Client: The target is YigI, a bacterial medium/long-chain acyl-CoA thioesterase, and the binder is a 94-residue minibinder.

Target sequence: MKVMKARLEFLKKDAVQGFTKYIGLTPVSLKPGKFITRLKIAKRHLQQDGFVHAGVLATMADHTAGYASYSLVPERQRILTVEYKINYLRPASGGFLECRAQVLKAGKQILITEAEVYSIKGDVETLVAKAMHTMTSVPKDKLSLAT

Starting binder sequence: NEEEEEEIEALYEYFVYAYRISNDDADAAIEERFRELLERFVKNGDEAALDEMLAILRALAAASGGGDDDFSPFDLFIYYLRAVAEELRERRRQ

Predicted starting complex, target first:
């Protein structure tokens, strides 16, 4: 039990670095195959008409889906997105974004992971984007070009 | 006790989730059997229950691809379950 909890806590912290830290992503909860993240909407996230840029929604969905998948593979593996489809259902503005991702199917090398992005304003929650991601798991050492 | 029950629930939740996302027709009897074995293992240190759980997990991992470079959620769970076993054995020695 301690080993699993430590792994999940590590992954939550590991998920917020570089680009995802820059956009303001924060982890809410990580369970095996299920990840929830939040993002406080700020001016830097907005497109020219004052709505959240589609790229922000796509980044949030991809990263959240990726770490949901990553929680089901050993540390020696890395999760890479092969492809995804995202549908932007409603504009998002103000308040917070919350992404909820879950792994729906796990095969030998492929995981299918669903992500839903919600806009949260006070007590009102609105589904603004939904994505389906195809993920692959590869050995970590096969990504190193230094040796 | 409460710590044992929390551990059982977390491990069982992992198993059920991994089993259902890896199999189109997950068998409730296997889920129930795994719960029973898990309770015996965590509460009583039953090593025969551990051996049976590992056998179940290895069979499920083989169906999903269990090579050195391959992965499955069951391979990860075997790793977690072995860590729990070592913790319980250490406590019994003290």
């Amino acid at each position: 039990m301690k080993v699993m909890k430590a792994r999940l806590e590590f992954l939550k912290k590991d998920a917020v670095q570089g680009f995802t830290k820059y956009i303001g992503l924060t982890p809410v909860s990580l369970k095996p195959g299920k990840f929830i993240t939040r993002l406080k909407i700020a001016k830097r996230h907005l497109q020219q008409d004052g709505f959240v840029h589609a790229g922000v929604l796509a980044t949030m969905a991809d990263h959240t889906a990726g770490y949901a998948s990553y929680s089901l593979v050993p540390e020696r593996q890395r999760i890479l997105t092969v492809e995804y489809k995202i549908n932007y259902l409603r504009p998002a503005s103000g308040g917070f974004l919350e992404c909820r991702a879950q792994v729906l199917k796990a095969g030998k090398q492929i995981l299918i992971t669903e992500a839903e992005v919600y806009s949260i304003k006070g007590d009102v929650e609105t589904l603004v984007a939904k994505a389906m991601h195809t993920m692959t798991s590869v050995p970590k050492d096969k990504l190193s070009l230094a040796t | 006790n409460e710590e044992e029950e929390e551990e059982i629930e977390a491990l069982y939740e992992y198993f059920v989730y991994a089993y259902r996302i890896s199999n189109d027709d997950a068998d409730a009897a296997i889920e129930e059997r795994f719960r029973e074995l898990l309770e015996r293992f965590v509460k009583n240190g039953d090593e025969a229950a551990l051996d049976e759980m590992l056998a179940i997990l290895r069979a499920l991992a083989a169906a999903s691809g269990g090579g050195d470079d391959d992965f499955s959620p069951f391979d990860l769970f075997i790793y977690y379950l072995r860590a729990v076993a070592e913790e319980l054995r250490e406590r019994r020695r003290q």

Where does the binder sit?

Consultant: It covers the target's N-terminus around Met1, Val3 and Met4, the Pro32–Lys34 segment, the patch around Leu72, and the strand and loop from Val103 to Gln109. Its helices 1 and 4 and the loop before helix 4 make most of the contacts. All structures and outcomes here come from computed predictions, not measurements.

Client: The first round edits the binder with Ala10→Glu and Tyr79→Lys. Ala10, in helix 1, touches target Met1, and Tyr79, in helix 4, touches target Val3. What happens?

Consultant: The pair is predicted to improve binding and becomes the current lead. Glu10 keeps the Met1 contact and adds a salt bridge to target Lys5, while Lys79 only grazes target Glu75. The new charge pair plausibly helps, though neither edit is isolated.

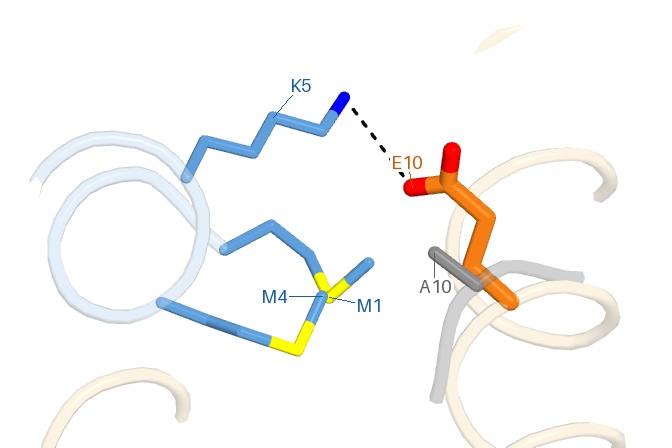
Ala10→Glu beside target Met1, Met4 and Lys5, with the old side chain gray, the new one orange and target residues blue. Each close-up shows one of several predicted models, with close polar atoms joined by dashes; some don't hold up in repeat predictions, and the text doesn't count them.

Client: What about Lys79→Met, replacing that lysine at the fringe of target Glu75?

Consultant: This is predicted to impair binding, so Lys79 stays. Met79 reaches target Pro74, but binder Glu87 loses its hydrogen bonds to the backbone of target Met1 and Lys2. A looser hold on the N-terminus may outweigh the gain.

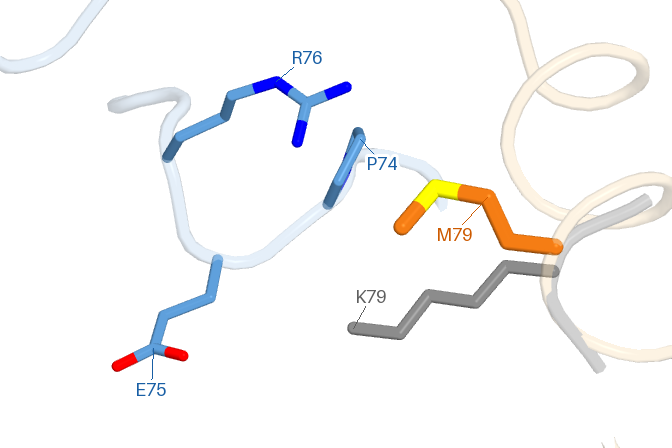
Lys79→Met near target Pro74, Glu75 and Arg76.

Client: Next come Phe71→Leu and Leu76→Ile. The binder's loop residue Phe71 touches target Val73, Lys108, Gln109, Leu111 and Ser137, and Leu76, in helix 4, rests against target Leu72 and Val73.

Consultant: Together they are predicted to impair binding greatly, and both are dropped. Leu71 touches only target Gln77, and neighboring binder Asp70 loses its hold on Lys108 and Gln109. Ile76 keeps its partners and adds target Pro74. Removing the broad aromatic ring may unsettle the loop, but the branched isoleucine could also strain its helix.

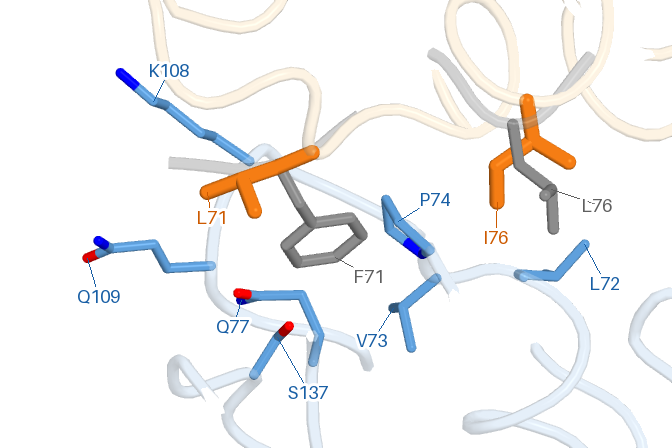
Phe71→Leu and Leu76→Ile among target Leu72, Val73, Pro74, Gln77, Lys108, Gln109 and Ser137.

Client: And Tyr17→Trp with Asp70→Ser? Tyr17, in helix 1, lies along target Pro32–Lys34 and hydrogen-bonds to the backbone of Gly33 and Val103. Asp70 touches target Lys108 and hydrogen-bonds to Gln109.

Consultant: They are predicted to impair binding severely and are discarded. The binder has no reliable placement, so new contacts cannot be read. Disturbing two polar anchors at once may be too much.

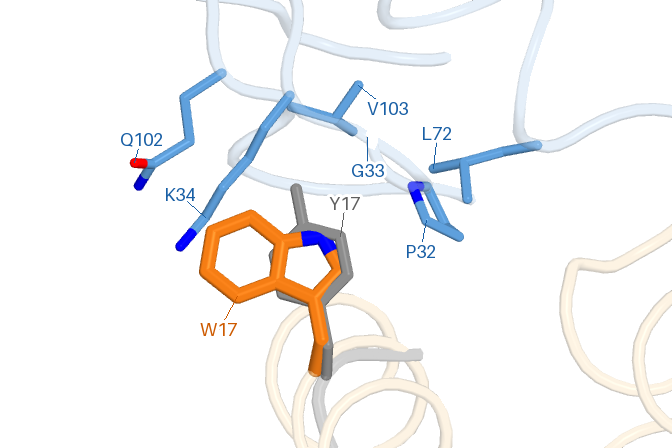
Tyr17→Trp with target Pro32, Gly33, Lys34, Leu72, Gln102 and Val103.

Client: How about Gly65→Ser and Leu76→Met? Gly65, in the binder's loop, just brushes target Lys108, and Leu76 meets target Leu72 and Val73.

Consultant: Predicted binding is essentially unchanged, and the current lead stands. Ser65 remains peripheral, while Met76 trades target Leu72 for Pro74. A flexible hydrophobic side chain seems able to substitute here.

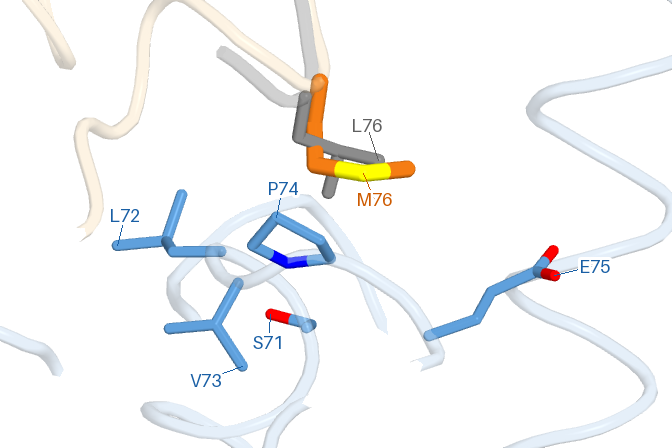
Leu76→Met beside target Ser71, Leu72, Val73, Pro74 and Glu75.

Client: Then Ala61→Glu and Tyr80→Met. The backbone of Ala61, in helix 3, hydrogen-bonds to target Lys108, and Tyr80, in helix 4, covers target Val3 and Met4.

Consultant: This round is predicted to impair binding sharply, so neither is kept. No dependable complex emerges. Methionine may cover the hydrophobic N-terminus less well than a ring, or glutamate may disturb helix 3.

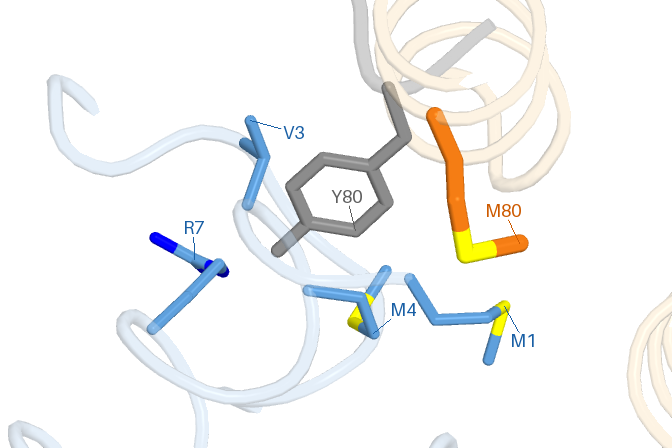
Tyr80→Met with target Met1, Val3, Met4 and Arg7.

Client: What does Ala18→Val do? That helix 1 alanine has no consistent contact with the target.

Consultant: It is predicted to improve binding and joins the current lead. Val18 makes only glancing contact with target Leu72, which hardly explains the gain. It may fill a small gap or steady the binder's own packing.

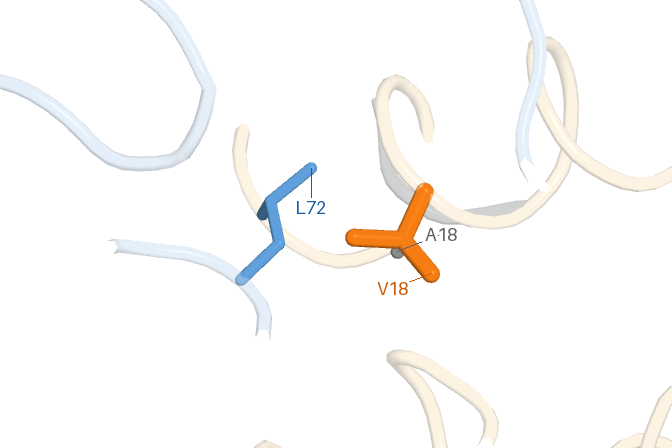
Ala18→Val near target Leu72.

Client: Now Glu10→Gln and Leu11→Gly. Both original residues touch target Met1, and Glu10 also pairs with target Lys5.

Consultant: These are predicted to impair binding and are set aside. Gln10 only skims Met1 and Lys5, and Gly11 loses steady contact. Likely costs are the salt bridge, the leucine's hydrophobic cover and helix stability, which glycine tends to reduce.

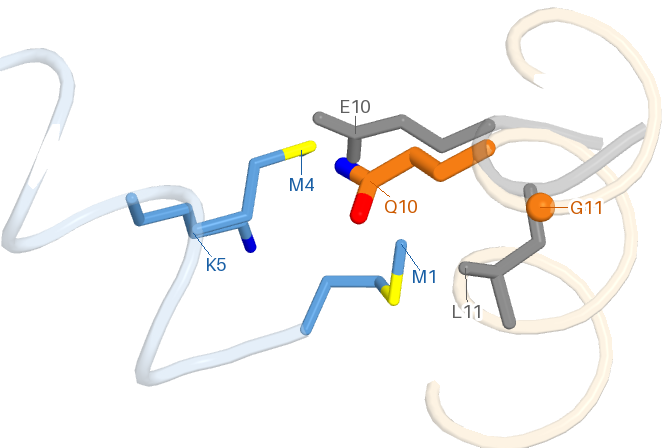
Glu10→Gln and Leu11→Gly beside target Met1, Met4 and Lys5.

Client: What of Tyr17→Phe with Ala83→Lys? Tyr17 has its backbone bonds to target Gly33 and Val103 and touches Pro32–Lys34, Leu72 and Gln102. Ala83, in helix 4, touches target Val3.

Consultant: The combination is predicted to impair binding, leaving the current lead in place. Phe17 keeps most of the packing but, lacking a hydroxyl, loses both hydrogen bonds. That is a plausible cause, although Lys83, still touching Val3, also brings a charge to a hydrophobic patch.

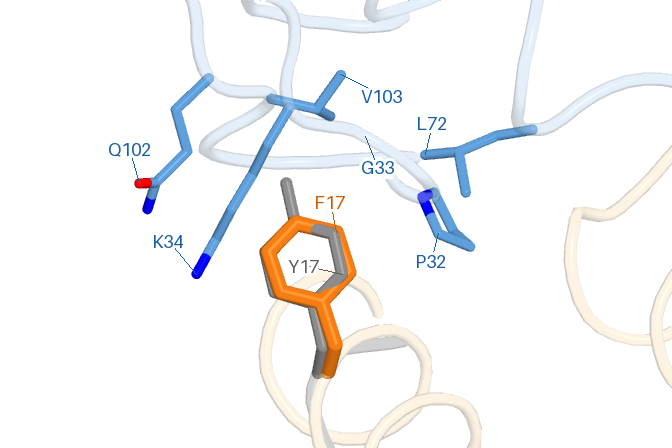
Tyr17→Phe with target Pro32, Gly33, Lys34, Leu72, Gln102 and Val103.

Client: Suppose Lys79→Tyr restores the starting residue. In the current lead, the lysine has no lasting target contact.

Consultant: That is predicted to leave binding about the same, so it is not adopted. Tyr79 regains target Val3, and binder Ser22, Ala61 and Ser64 pick up contacts with target Ala106 or Lys108. Extra contacts evidently need not yield a better prediction.

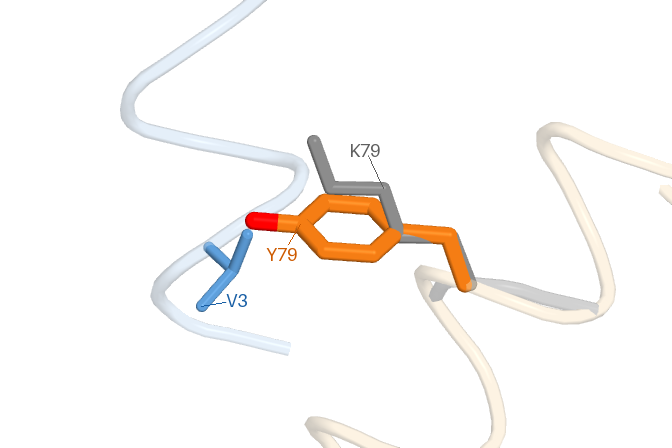
Lys79→Tyr beside target Val3.

Client: And Leu11→Met with Tyr80→Phe? Leu11 lies against target Met1, and Tyr80 against target Val3 and Met4.

Consultant: Though conservative, they are predicted to impair binding and are not retained. Met11 still meets Met1, and Phe80 keeps both partners and adds target Arg7. The contacts do not explain the decline.

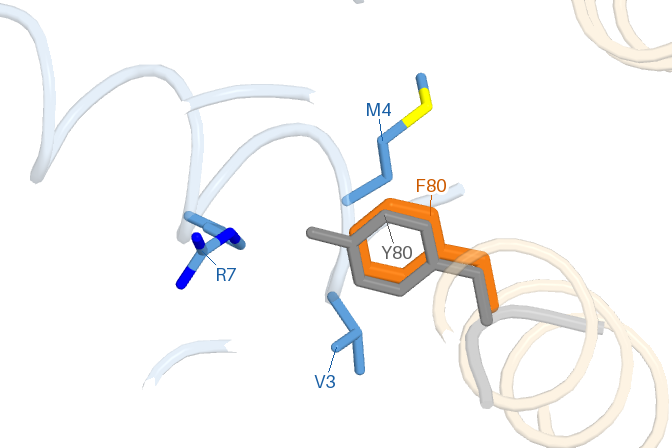
Tyr80→Phe with target Val3, Met4 and Arg7.

Client: Next are Ile21→Val and Leu76→Thr. Ile21, in helix 1, touches target Val103, Leu104 and Ala106, with a backbone hydrogen bond to Ala106. Leu76 sits against target Leu72 and Val73.

Consultant: The two are predicted to impair binding heavily and are rejected. Val21 keeps the backbone bond but packs only against Leu104. Thr76 exchanges its hydrophobic contacts for a hydrogen bond to Leu72's backbone. Both smaller side chains probably leave nonpolar surface poorly covered.

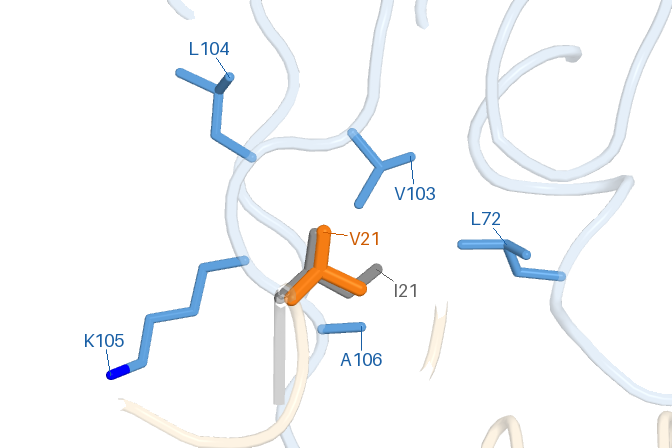
Ile21→Val beside target Leu72, Val103, Leu104, Lys105 and Ala106.

Client: What about Lys79→Tyr together with Val84→Phe? Lys79 has no steady partner, and Val84, in helix 4, touches target Met1.

Consultant: This pairing is predicted to improve binding, and both edits enter the current lead. Tyr79 meets target Val3, and Phe84 lies against Met1. Since Tyr79 alone is neutral and brings the same additional contacts, the gain likely comes from Phe84, perhaps with Tyr79's support. An aromatic ring suits methionine's sulfur-containing side chain.

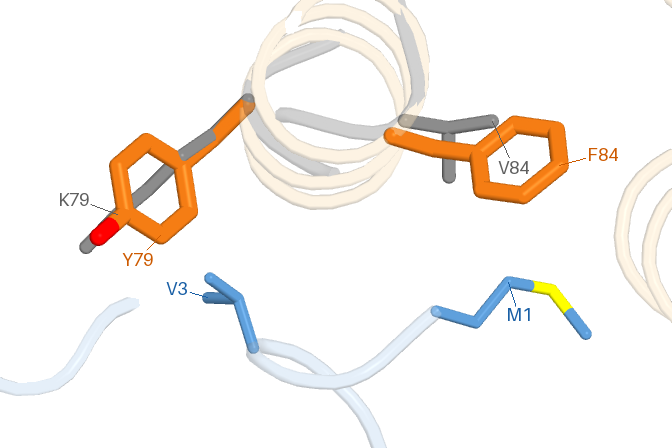
Val84→Phe and Lys79→Tyr beside target Met1 and Val3.

Client: How does Tyr17→Trp fare alone? The tyrosine touches target Gly33 and Lys34 and bonds to the backbone of Gly33 and Val103.

Consultant: It is predicted to impair binding, so Tyr17 remains. Trp17 touches target Lys34 and Gln102 and bonds to Pro32's backbone, losing both original hydrogen bonds. The larger ring apparently cannot reproduce the hydroxyl's bridge between the two segments.

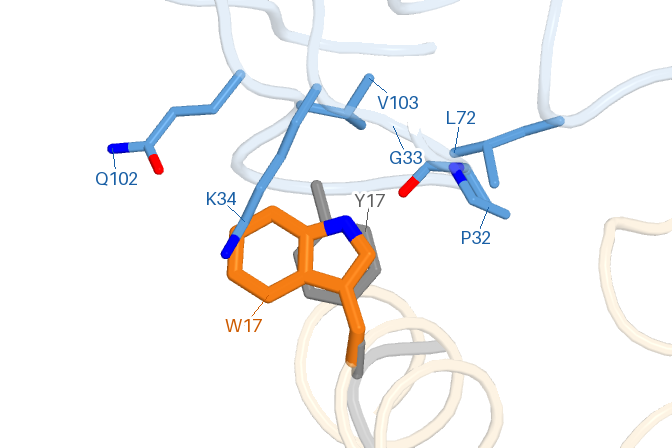
Tyr17→Trp among target Pro32, Gly33, Lys34, Leu72, Gln102 and Val103.

Client: And Asp70→Phe? This loop aspartate touches target Lys108 and Gln109 and hydrogen-bonds to the latter.

Consultant: No real change in binding is predicted, and Asp70 stays. Phe70 touches both residues without the hydrogen bond. That bond seems dispensable, or added packing compensates for it.

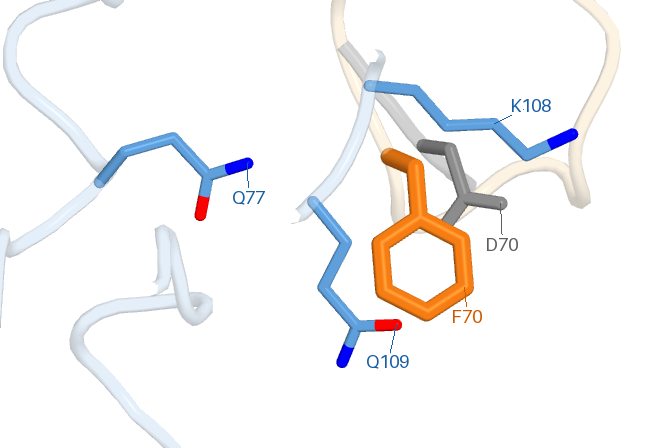
Asp70→Phe near target Gln77, Lys108 and Gln109.

Client: Consider Ile21→Glu with Glu87→Val. Ile21 lies against target Val103, Leu104 and Ala106. Glu87, in helix 4, touches target Lys2 and bonds to the backbone of Met1 and Lys2.

Consultant: They are predicted to impair binding drastically and go no further. The binder's position becomes uncertain. Putting a charge against a nonpolar strand could be responsible, as could removing the carboxylate that holds the N-terminus.

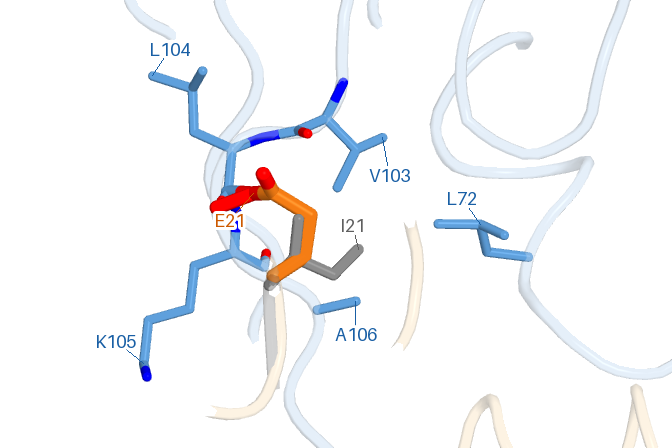
Ile21→Glu with target Leu72, Val103, Leu104, Lys105 and Ala106.

Client: What happens with Glu10→Tyr and Tyr17→Lys? Glu10 touches target Met1 and Met4 and pairs with Lys5, while Tyr17 bridges the backbone of target Gly33 and Val103.

Consultant: These edits are predicted to impair binding, so the current lead holds. Tyr10 adds target Pro32 but gives up the salt bridge. Lys17 bonds to target Gln102 and Val103's backbone, yet loses the Gly33 bond and Lys34 contact. Either loss could matter.

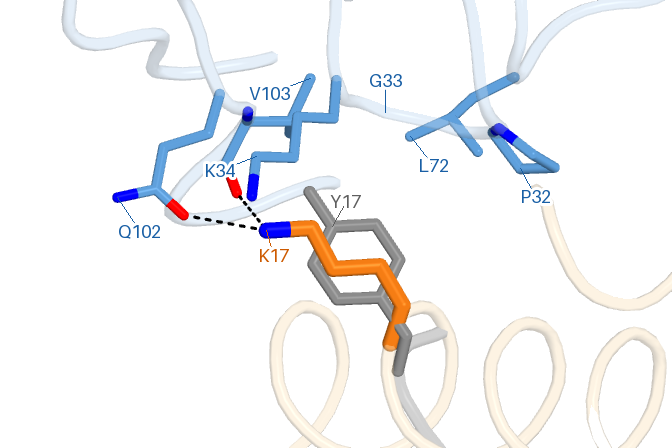
Tyr17→Lys with target Pro32, Gly33, Lys34, Leu72, Gln102 and Val103.

Client: Which design comes out best overall?

Consultant: The one carrying Ala10→Glu, Ala18→Val and Val84→Phe, with position 79 back at tyrosine. It is predicted to improve binding greatly over the start, and its modelled interface is confident.

Final binder sequence: NEEEEEEIEELYEYFVYVYRISNDDADAAIEERFRELLERFVKNGDEAALDEMLAILRALAAASGGGDDDFSPFDLFIYYLRAFAEELRERRRQ

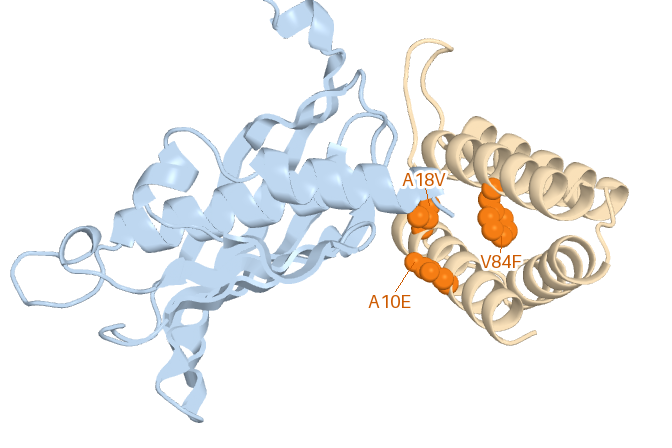
The whole final complex, with the target pale blue, the binder pale orange and side chains that differ from the start as orange spheres.

Client: So what does this target want from a binder?

Consultant: The predictions favor hydrophobic cover for target Met1, Val3 and Met4 from binder Leu11, Tyr14, Tyr80 and Phe84. Acidic Glu10 and Glu87 flank it, holding target Lys5 and the N-terminal backbone. They favor tyrosine at binder position 17 to bridge target Gly33 and Val103, isoleucine at 21 against the Val103–Ala106 stretch, and valine at 18. Near target Leu72–Gln77, they favor phenylalanine at binder position 71 and leucine or methionine at 76.

Binder position 70 accepts aspartate or phenylalanine, and 79 accepts lysine or tyrosine but fares worse with methionine. The predictions argue against replacing Tyr17 or Tyr80, removing the charge at 10 or 87, and putting smaller or polar side chains at 11, 21 or 76. Most of those warnings come from paired edits, so the blame on any single position remains an inference.